# Designing a minibinder against the manganese transport regulator

The target is the manganese transport regulator, or possibly one domain of it.

Target sequence: MVTGHFQEFEDEYLETLYEFNERIPGERVRNGELAKYLGVSPASATEMIQRLAKNGFVDYVPYKGAMLTEKGLEHGMMMKRRHRLAEVLLTQLPFEGDVHETACRLEHAFNDDLEVCISLLLGNPETDPSGRTIPPANPRIAHRLEPRPSVSTLSGLAVSQKAEVALIMTSSATREVLKSVGIKIGDIVERTVSGIFLNGEEFSISKELGDRILLRLSE

The binder is a helical protein of 63 residues.

Starting binder: MKDFEEVVQKLLDLVEKIKDSEVKERVEKDVISLLPRLFAYAKSNDDKEILVDLIEKGIKKYI

Predicted structure:
Amino acid sequence: MVTGHFQEFEDEYLETLYEFNERIPGERVRNGELAKYLGVSPASATEMIQRLAKNGFVDYVPYKGAMLTEKGLEHGMMMKRRHRLAEVLLTQLPFEGDVHETACRLEHAFNDDLEVCISLLLGNPETDPSGRTIPPANPRIAHRLEPRPSVSTLSGLAVSQKAEVALIMTSSATREVLKSVGIKIGDIVERTVSGIFLNGEEFSISKELGDRILLRLSE
Amino acid sequence: MKDFEEVVQKLLDLVEKIKDSEVKERVEKDVISLLPRLFAYAKSNDDKEILVDLIEKGIKKYI
């Protein structure tokens, strides 16, 4: 089986046709126009469109152009969604490279599980960094996008909440500082109107250190 | 849980290698804010490894 690398050009065409469909819904795109947009020869565009039509992704009418079938629209939408999610991810990371080019490569590493994970990680964004709409998720995974926050930082613990320390985020340089605080995994923390309690005893910690303590919330 | 602690320490140790103190502070904040969501939402070890690899590569660009 050939890897996704050889199918990347097909995905680029379907994503591009999806972009045209976003702007001018229901209209065909002529092969010459598509070739110009993609920076390929008219012969290459015609050959690819014919291949996509044979495989059921495109409805091509000679002299009128191509439009996505239902199958093609679903695929193009999915790839564009993954691309735009990757762009949001890269802008939230310490990344100096070409965001668009890197997102084009990242989208091919996605599967349904990774798409759901990344969307939830980002807070289910509705627009990418340039303000373009992120397409909706395929119905087969849409139900998996409901946020179910099960964690908070100690600094973010709400009044009247009780939680268990699940993780303490340290580097080698900060390990001794956080160890000296006396909080450990498994400890129970509660925030009340009068303060924070560690295993039932009054406890205080700086916001900076509290942001490094991850709590698992009870459901 | 122990495996994720090791991942977190590895990533934060890489952040410590950033020489520009202003960049280091921004990157550390971004990483610390992102890791709890990764812990909460990644369903499989494969997904966690992919995201960790992306974060690691992002940090290394500043080193």
């Amino acid at each position: 089986m050939v890897t996704g690398h050889f199918q990347e050009f097909e995905d680029e065409y379907l994503e591009t046709l999806y972009e045209f469909n976003e702007r001018i819904p229901g209209e065909r795109v002529r092969n010459g126009e598509l070739a110009k947009y993609l920076g390929v020869s008219p012969a290459s565009a015609t050959e690819m469109i014919q291949r996509l039509a044979k495989n059921g992704f495109v409805d091509y009418v000679p002299y009128k152009g191509a439009m996505l079938t239902e199958k093609g629209l679903e695929h193009g939408m999915m790839m564009k969604r993954r691309h735009r999610l990757a762009e949001v991810l890269l802008t939230q990371l310490p990344f100096e490279g070409d965001v668009h080019e890197t997102a084009c490569r990242l989208e091919h590493a996605f599967n349904d599980d990774l798409e759901v994970c990344i969307s939830l990680l980002l807070g289910n964004p509705e627009t990418d960094p340039s303000g373009r709409t992120i397409p909706p998720a395929n119905p087969r995974i849409a139900h998996r996008l409901e946020p179910r926050p099960s964690v908070s930082t100690l600094s973010g613990l709400a009044v009247s909440q009780k939680a268990e320390v699940a993780l303490i985020m340290t580097s080698s340089a900060t390990r001794e500082v956080l160890k000296s605080v006396g909080i450990k995994i498994g400890d129970i923390v509660e925030r009340t109107v009068s303060g924070i309690f560690l295993n039932g005893e009054e406890f205080s910690i700086s916001k900076e250190l509290g942001d490094r303590i991850l709590l698992r919330l009870s459901e | 849980m122990k495996d994720f602690e090791e991942v977190v320490q590895k990533l934060l140790d890489l952040v410590e290698k950033i020489k520009d103190s202003e960049v280091k502070e921004r990157v550390e904040k971004d990483v610390i804010s992102l890791l709890p969501r990764l812990f909460a939402y990644a369903k499989s070890n494969d997904d966690k490894e992919i995201l960790v690899d992306l974060i690691e590569k992002g940090i290394k660009k500043y080193i």

The target site includes strand residues V151, L167 and L214, a loop from M169 to S171, and helical residues L121, S172, R175 and R212. All structures and changes in binding described here come from computation, and none has been checked by experiment.

Each variant is built on the running best and compared with it. Substitutions always refer to the binder, and the residues they contact belong to the target.

## 1. Q9N + D13E

In helix 1, Q9 lies against S171 and hydrogen-bonds to R175, while D13 hydrogen-bonds to S172, including its backbone. The variant ranks lower, and the starting design stays. No reliable binding pose emerges. Shortening one polar side chain while lengthening another may misalign these bonds, but their effects cannot be separated.

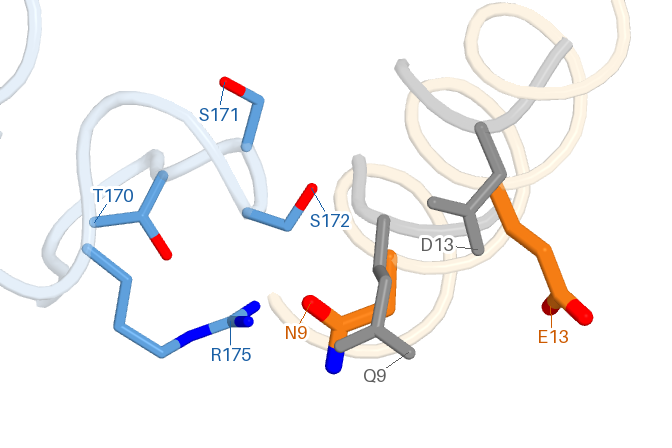
Q9N + D13E near target S171, S172 and R175, with old side chains gray, new ones orange and target residues blue. Throughout, dashed lines are the polar contacts of just the one model drawn; the description keeps to bonds found in a majority of the models.

## 2. E28D

E28, in helix 2, forms a salt bridge with R212. The modelled interface improves, making this the running best. D28 keeps the bridge, and binder V8 gains contact with L167. The shorter, less flexible acid may hold the same charge pair at a more suitable distance.

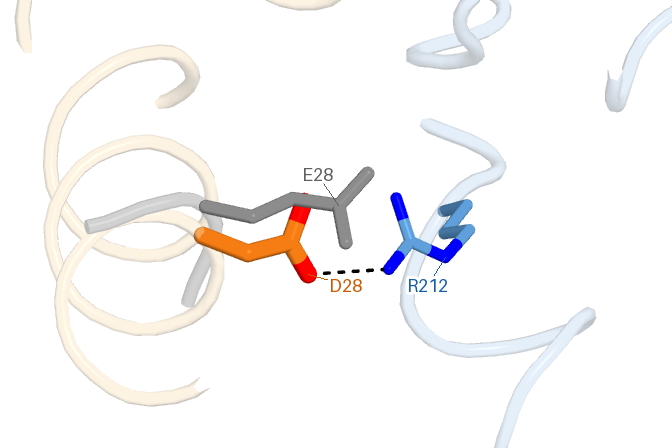
E28D beside target R212.

## 3. F39P

F39, in helix 2, rests on V151, A166, L167, L214 and R216. Proline is predicted to destabilize the complex severely and is dropped. The binder has no dependable placement, probably because proline both removes a broad aromatic surface and strains the helix.

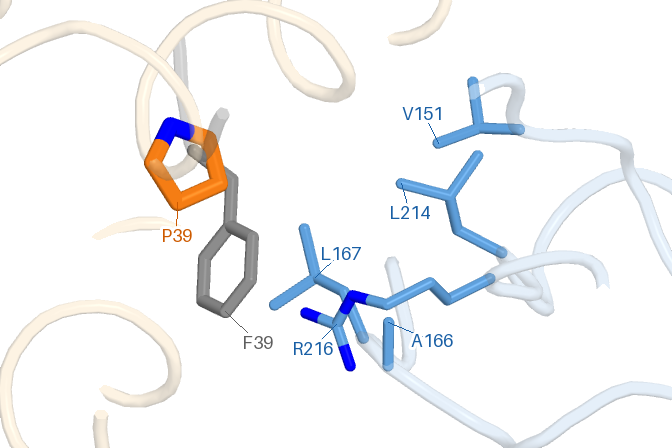
F39P with target V151, A166, L167, L214 and R216.

## 4. V8E

V8, in helix 1, sits against L167 and M169. This variant ranks far lower and is discarded. It yields no convincing pose, plausibly because a carboxylate must shed water to lie against these nonpolar side chains.

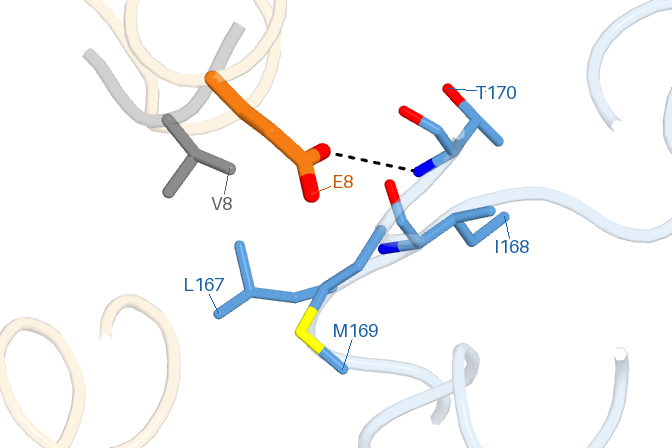
V8E near target L167 and M169.

## 5. E5A + V27A

In the running best, E5 of helix 1 forms a salt bridge with R175 and touches I185, while V27 of helix 2 meets P94. The modelled interface deteriorates, so neither substitution is kept. A5 only grazes L167, and A27 has no lasting contact. Binder V8 also loses L167, and Q9 loses S172. Either truncation could be responsible.

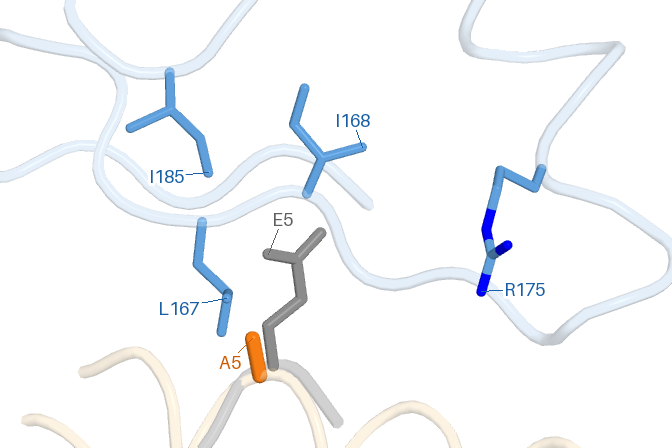
E5A near target L167, R175 and I185.

## 6. D28V

D28 supplies the salt bridge to R212. With valine, the design ranks far lower and is set aside. Its pose is uncertain. Since both acids make the bridge and valine cannot, charge probably matters here, though valine's branching may also disfavor the helix.

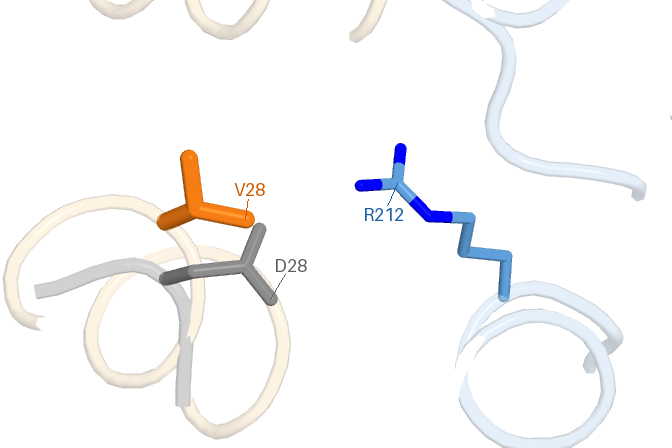
D28V beside target R212.

## 7. E5M

E5 pairs with R175 and lies against I185. The modelled interface deteriorates sharply, leaving the running best unchanged. No trustworthy pose is found. Methionine has similar reach but lacks a strongly polar tip, which suggests that nonpolar bulk is not enough.

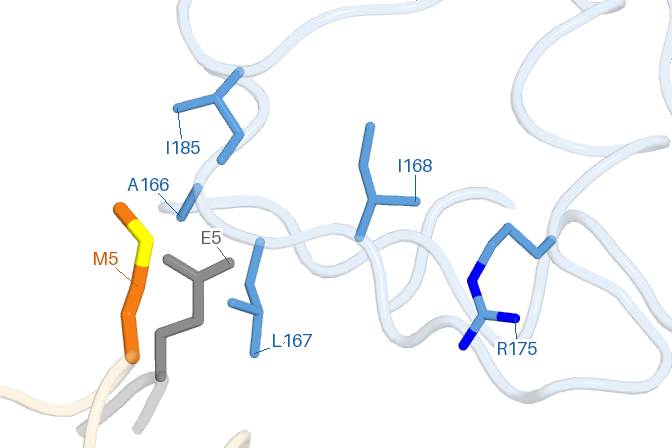
E5M near target I168, R175 and I185.

## 8. Y62I

Y62, in helix 3, covers P94 and E96. Isoleucine ranks lower and is not retained. It still meets P94 but no longer E96, so the ring's greater reach may be useful along this target loop.

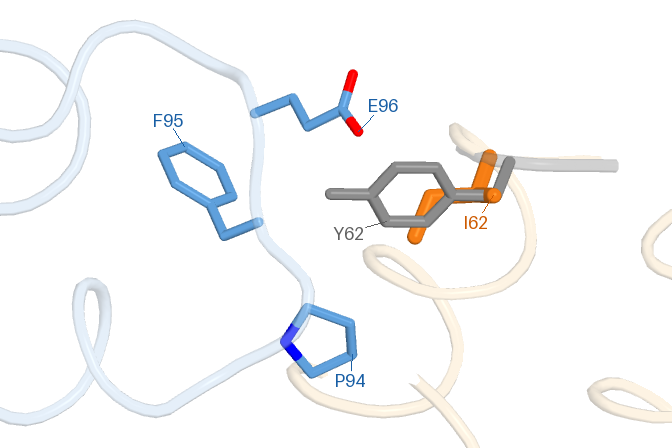
Y62I beside target P94, F95 and E96.

## 9. L12Y

L12, in helix 1, lies along M169, T170 and S171. Tyrosine is predicted to destabilize the complex, so leucine stays. Y12 touches the same residues, while binder Q9 gains packing against R175 and V8 loses M169. The larger, hydroxyl-bearing side chain may shift the helix unfavorably.

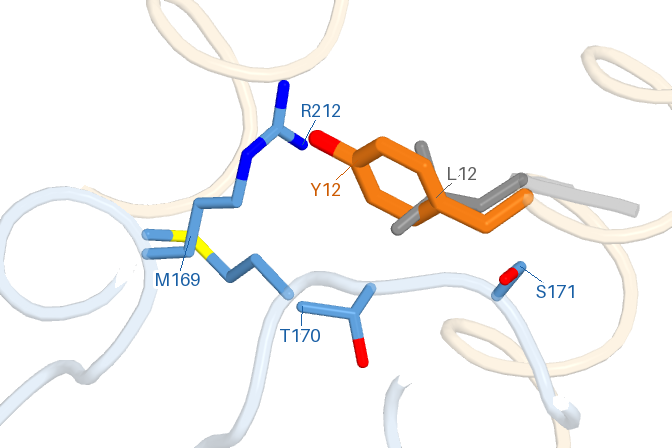
L12Y against target M169, T170 and S171.

## 10. E5Q + L12F

E5 pairs with R175 and touches I185, and L12 lines the loop from M169 to S171. Together the substitutions are predicted to stabilize the complex, and both enter the running best.

Q5 gives up the salt bridge, but hydrogen-bonds to the I168 backbone and contacts L167, I168, R175 and I185. F12 keeps leucine's partners. Elsewhere, binder K61 gains F95 and I32 loses M169. An amide can donate a hydrogen bond, which may suit this backbone, and phenylalanine adds a ring without tyrosine's hydroxyl. Neither substitution is tested alone, so the credit belongs to the pair.

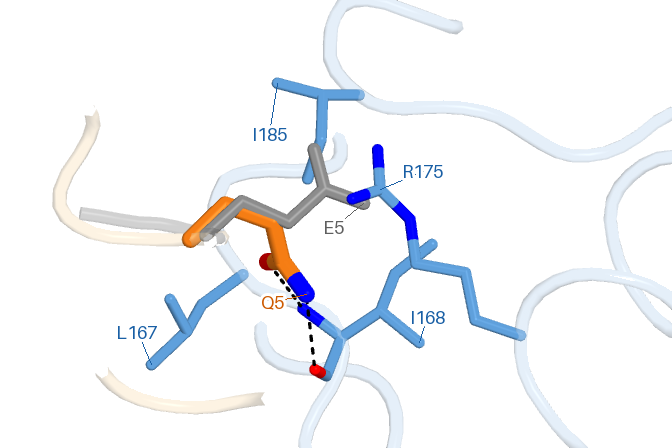
E5Q with target L167, I168, R175 and I185.

## 11. Q9N

Q9 now touches and hydrogen-bonds to both S172 and R175. The ranking is essentially unchanged, and glutamine stays. N9 keeps the R175 bond and trades the S172 bond for bonds to the backbone of I168 and T170, while binder K61 loses F95. This tolerance points toward D13E as the problem in variant 1, although the surrounding sequence has since changed.

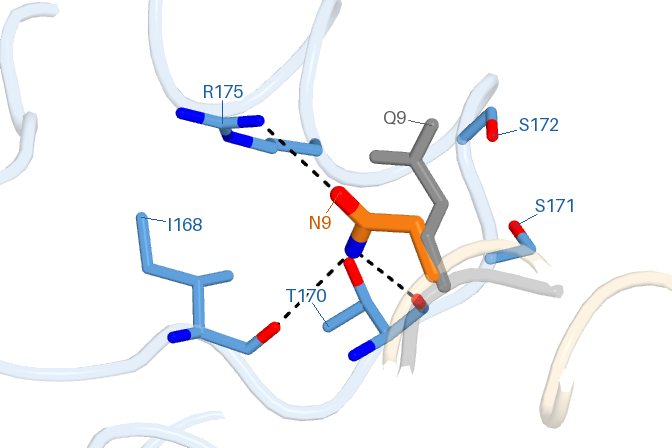
Q9N near target I168, T170, S172 and R175.

## 12. P36V

P36, in helix 2, nestles against M169 and L214. The modelled interface is about as good with valine, which is not adopted. V36 keeps both partners, suggesting that either compact nonpolar residue fits. Binder F4, L34 and F39 lose contact with L167, L121 and V151, respectively, at no evident net cost.

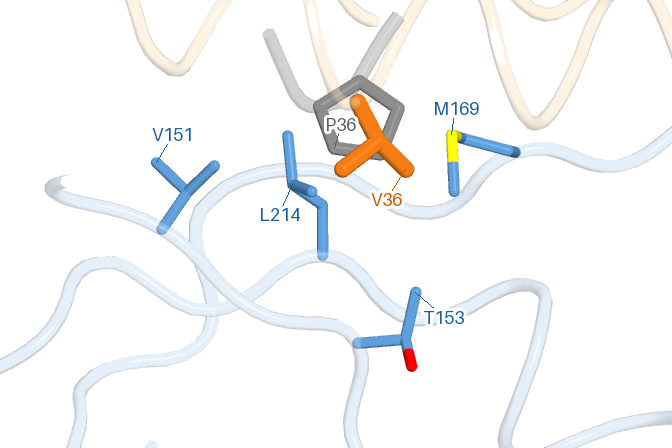
P36V beside target M169 and L214.

## 13. L54V

L54, in helix 3, touches L106. The variant ranks about level, so the running best stands. V54 makes no persistent target contact, and binder K61 loses F95. Both lost contacts appear dispensable.

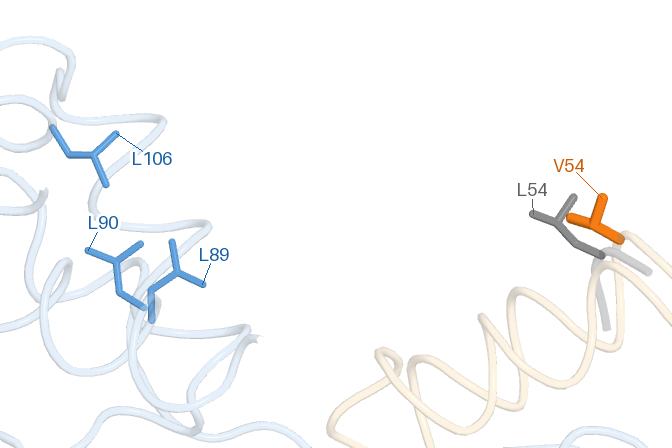
L54V near target L89, L90 and L106.

## 14. Q9K + L54M

Q9 hydrogen-bonds to S172 and R175, and L54 meets L106. This pair ranks lower and is left behind. K9 keeps S172 but loses R175, while M54 contacts L89 instead of L106. Repulsion between lysine and arginine is plausible, but methionine may contribute too.

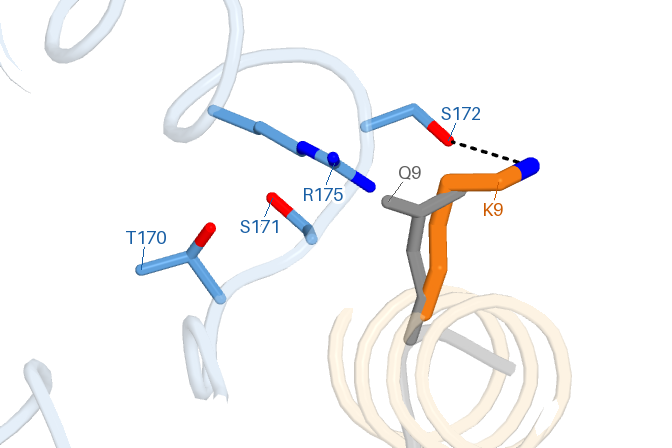
Q9K near target S172 and R175.

## 15. D30M

D30, in helix 2, only brushes P94. Predicted stability hardly changes, and aspartate remains. M30 lies against L93 and P94, while binder K61 loses F95. Added nonpolar contact here brings no apparent net gain.

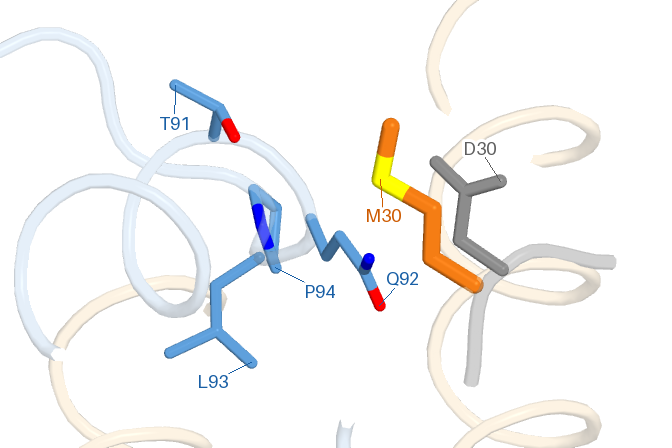
D30M beside target L93 and P94.

## 16. E16N

E16, in helix 1, makes marginal contact with S171. Asparagine ranks much the same and is not carried forward. Its contact is equally faint, and binder K61 again loses F95. Charge seems to matter little at this peripheral position.

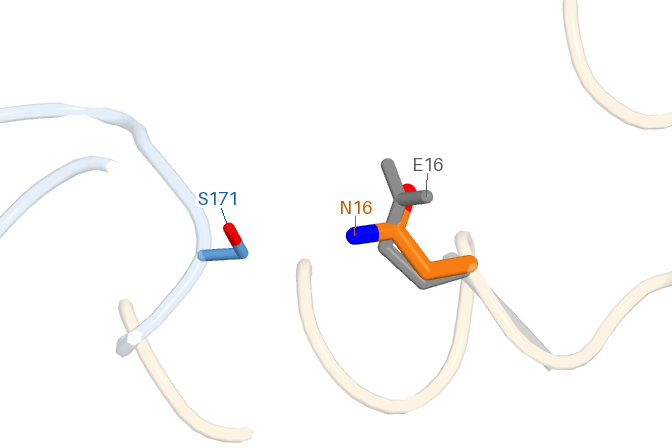
E16N near target S171.

## 17. Q9T

Q9 rests against S172 and R175, hydrogen-bonding to each. With threonine the modelled interface improves, and the variant becomes the running best. T9 keeps its packing against both and its bond to R175, but the S172 bond goes, as does binder K61's contact with F95. A compact hydroxyl-bearing side chain may fit with less loss of flexibility, though the contacts alone do not explain the gain.

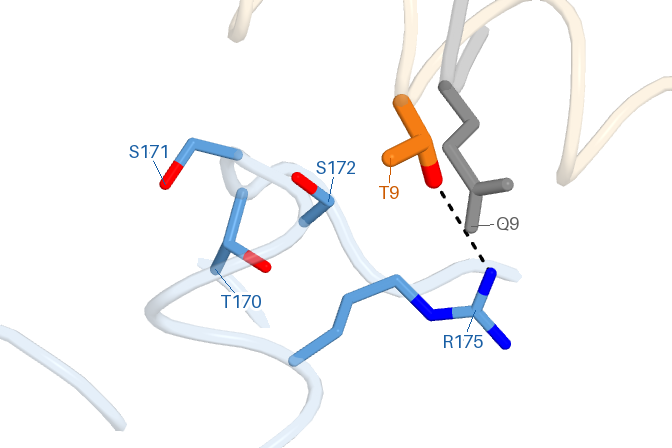
Q9T near target S172 and R175.

## What this target wants from a binder

The best design overall is variant 17, carrying E5Q + Q9T + L12F + E28D. It ranks far higher than the start, and its interface is predicted with confidence.

Final binder: MKDFQEVVTKLFDLVEKIKDSEVKERVDKDVISLLPRLFAYAKSNDDKEILVDLIEKGIKKYI

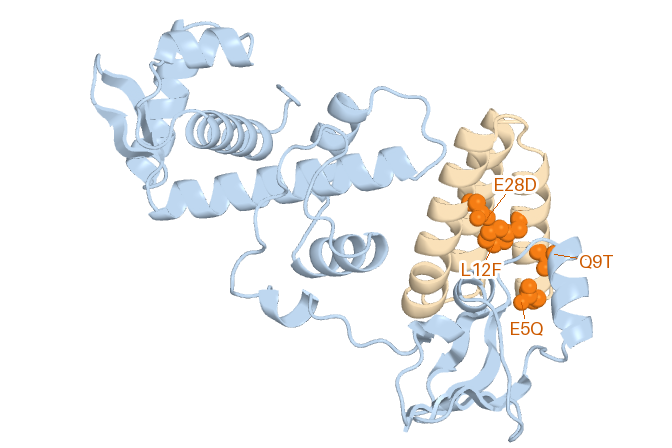
The final complex, with the target pale blue, the binder pale orange and side chains that differ from the start as orange spheres.

On binder helix 1, the predictions favor nonpolar V8 against L167, and Q5 at the I168 backbone together with F12 along the M169 loop. Position 9 suits a neutral hydrogen-bonding partner for R175, with threonine the best of those tried. D13 bonds to S172 and is worth keeping, though it is never varied alone.

On helix 2, they favor an acid at 28 facing R212, preferably aspartate, a compact nonpolar residue at 36 against M169 and L214, and phenylalanine at 39 over V151 and L214. Binder L34, R37 and Y41 meet the target helix around L121, but remain untested. Positions 16, 30 and 54 each tolerate a single substitution without benefit.

The predictions argue most strongly against glutamate at 8, proline at 39, valine at 28 and methionine at 5. Tyrosine at 12 and isoleucine at 62 also fare worse. Alanine at 5 or 27, lysine at 9, glutamate at 13 and methionine at 54 deserve caution, with the evidence coming only from paired substitutions.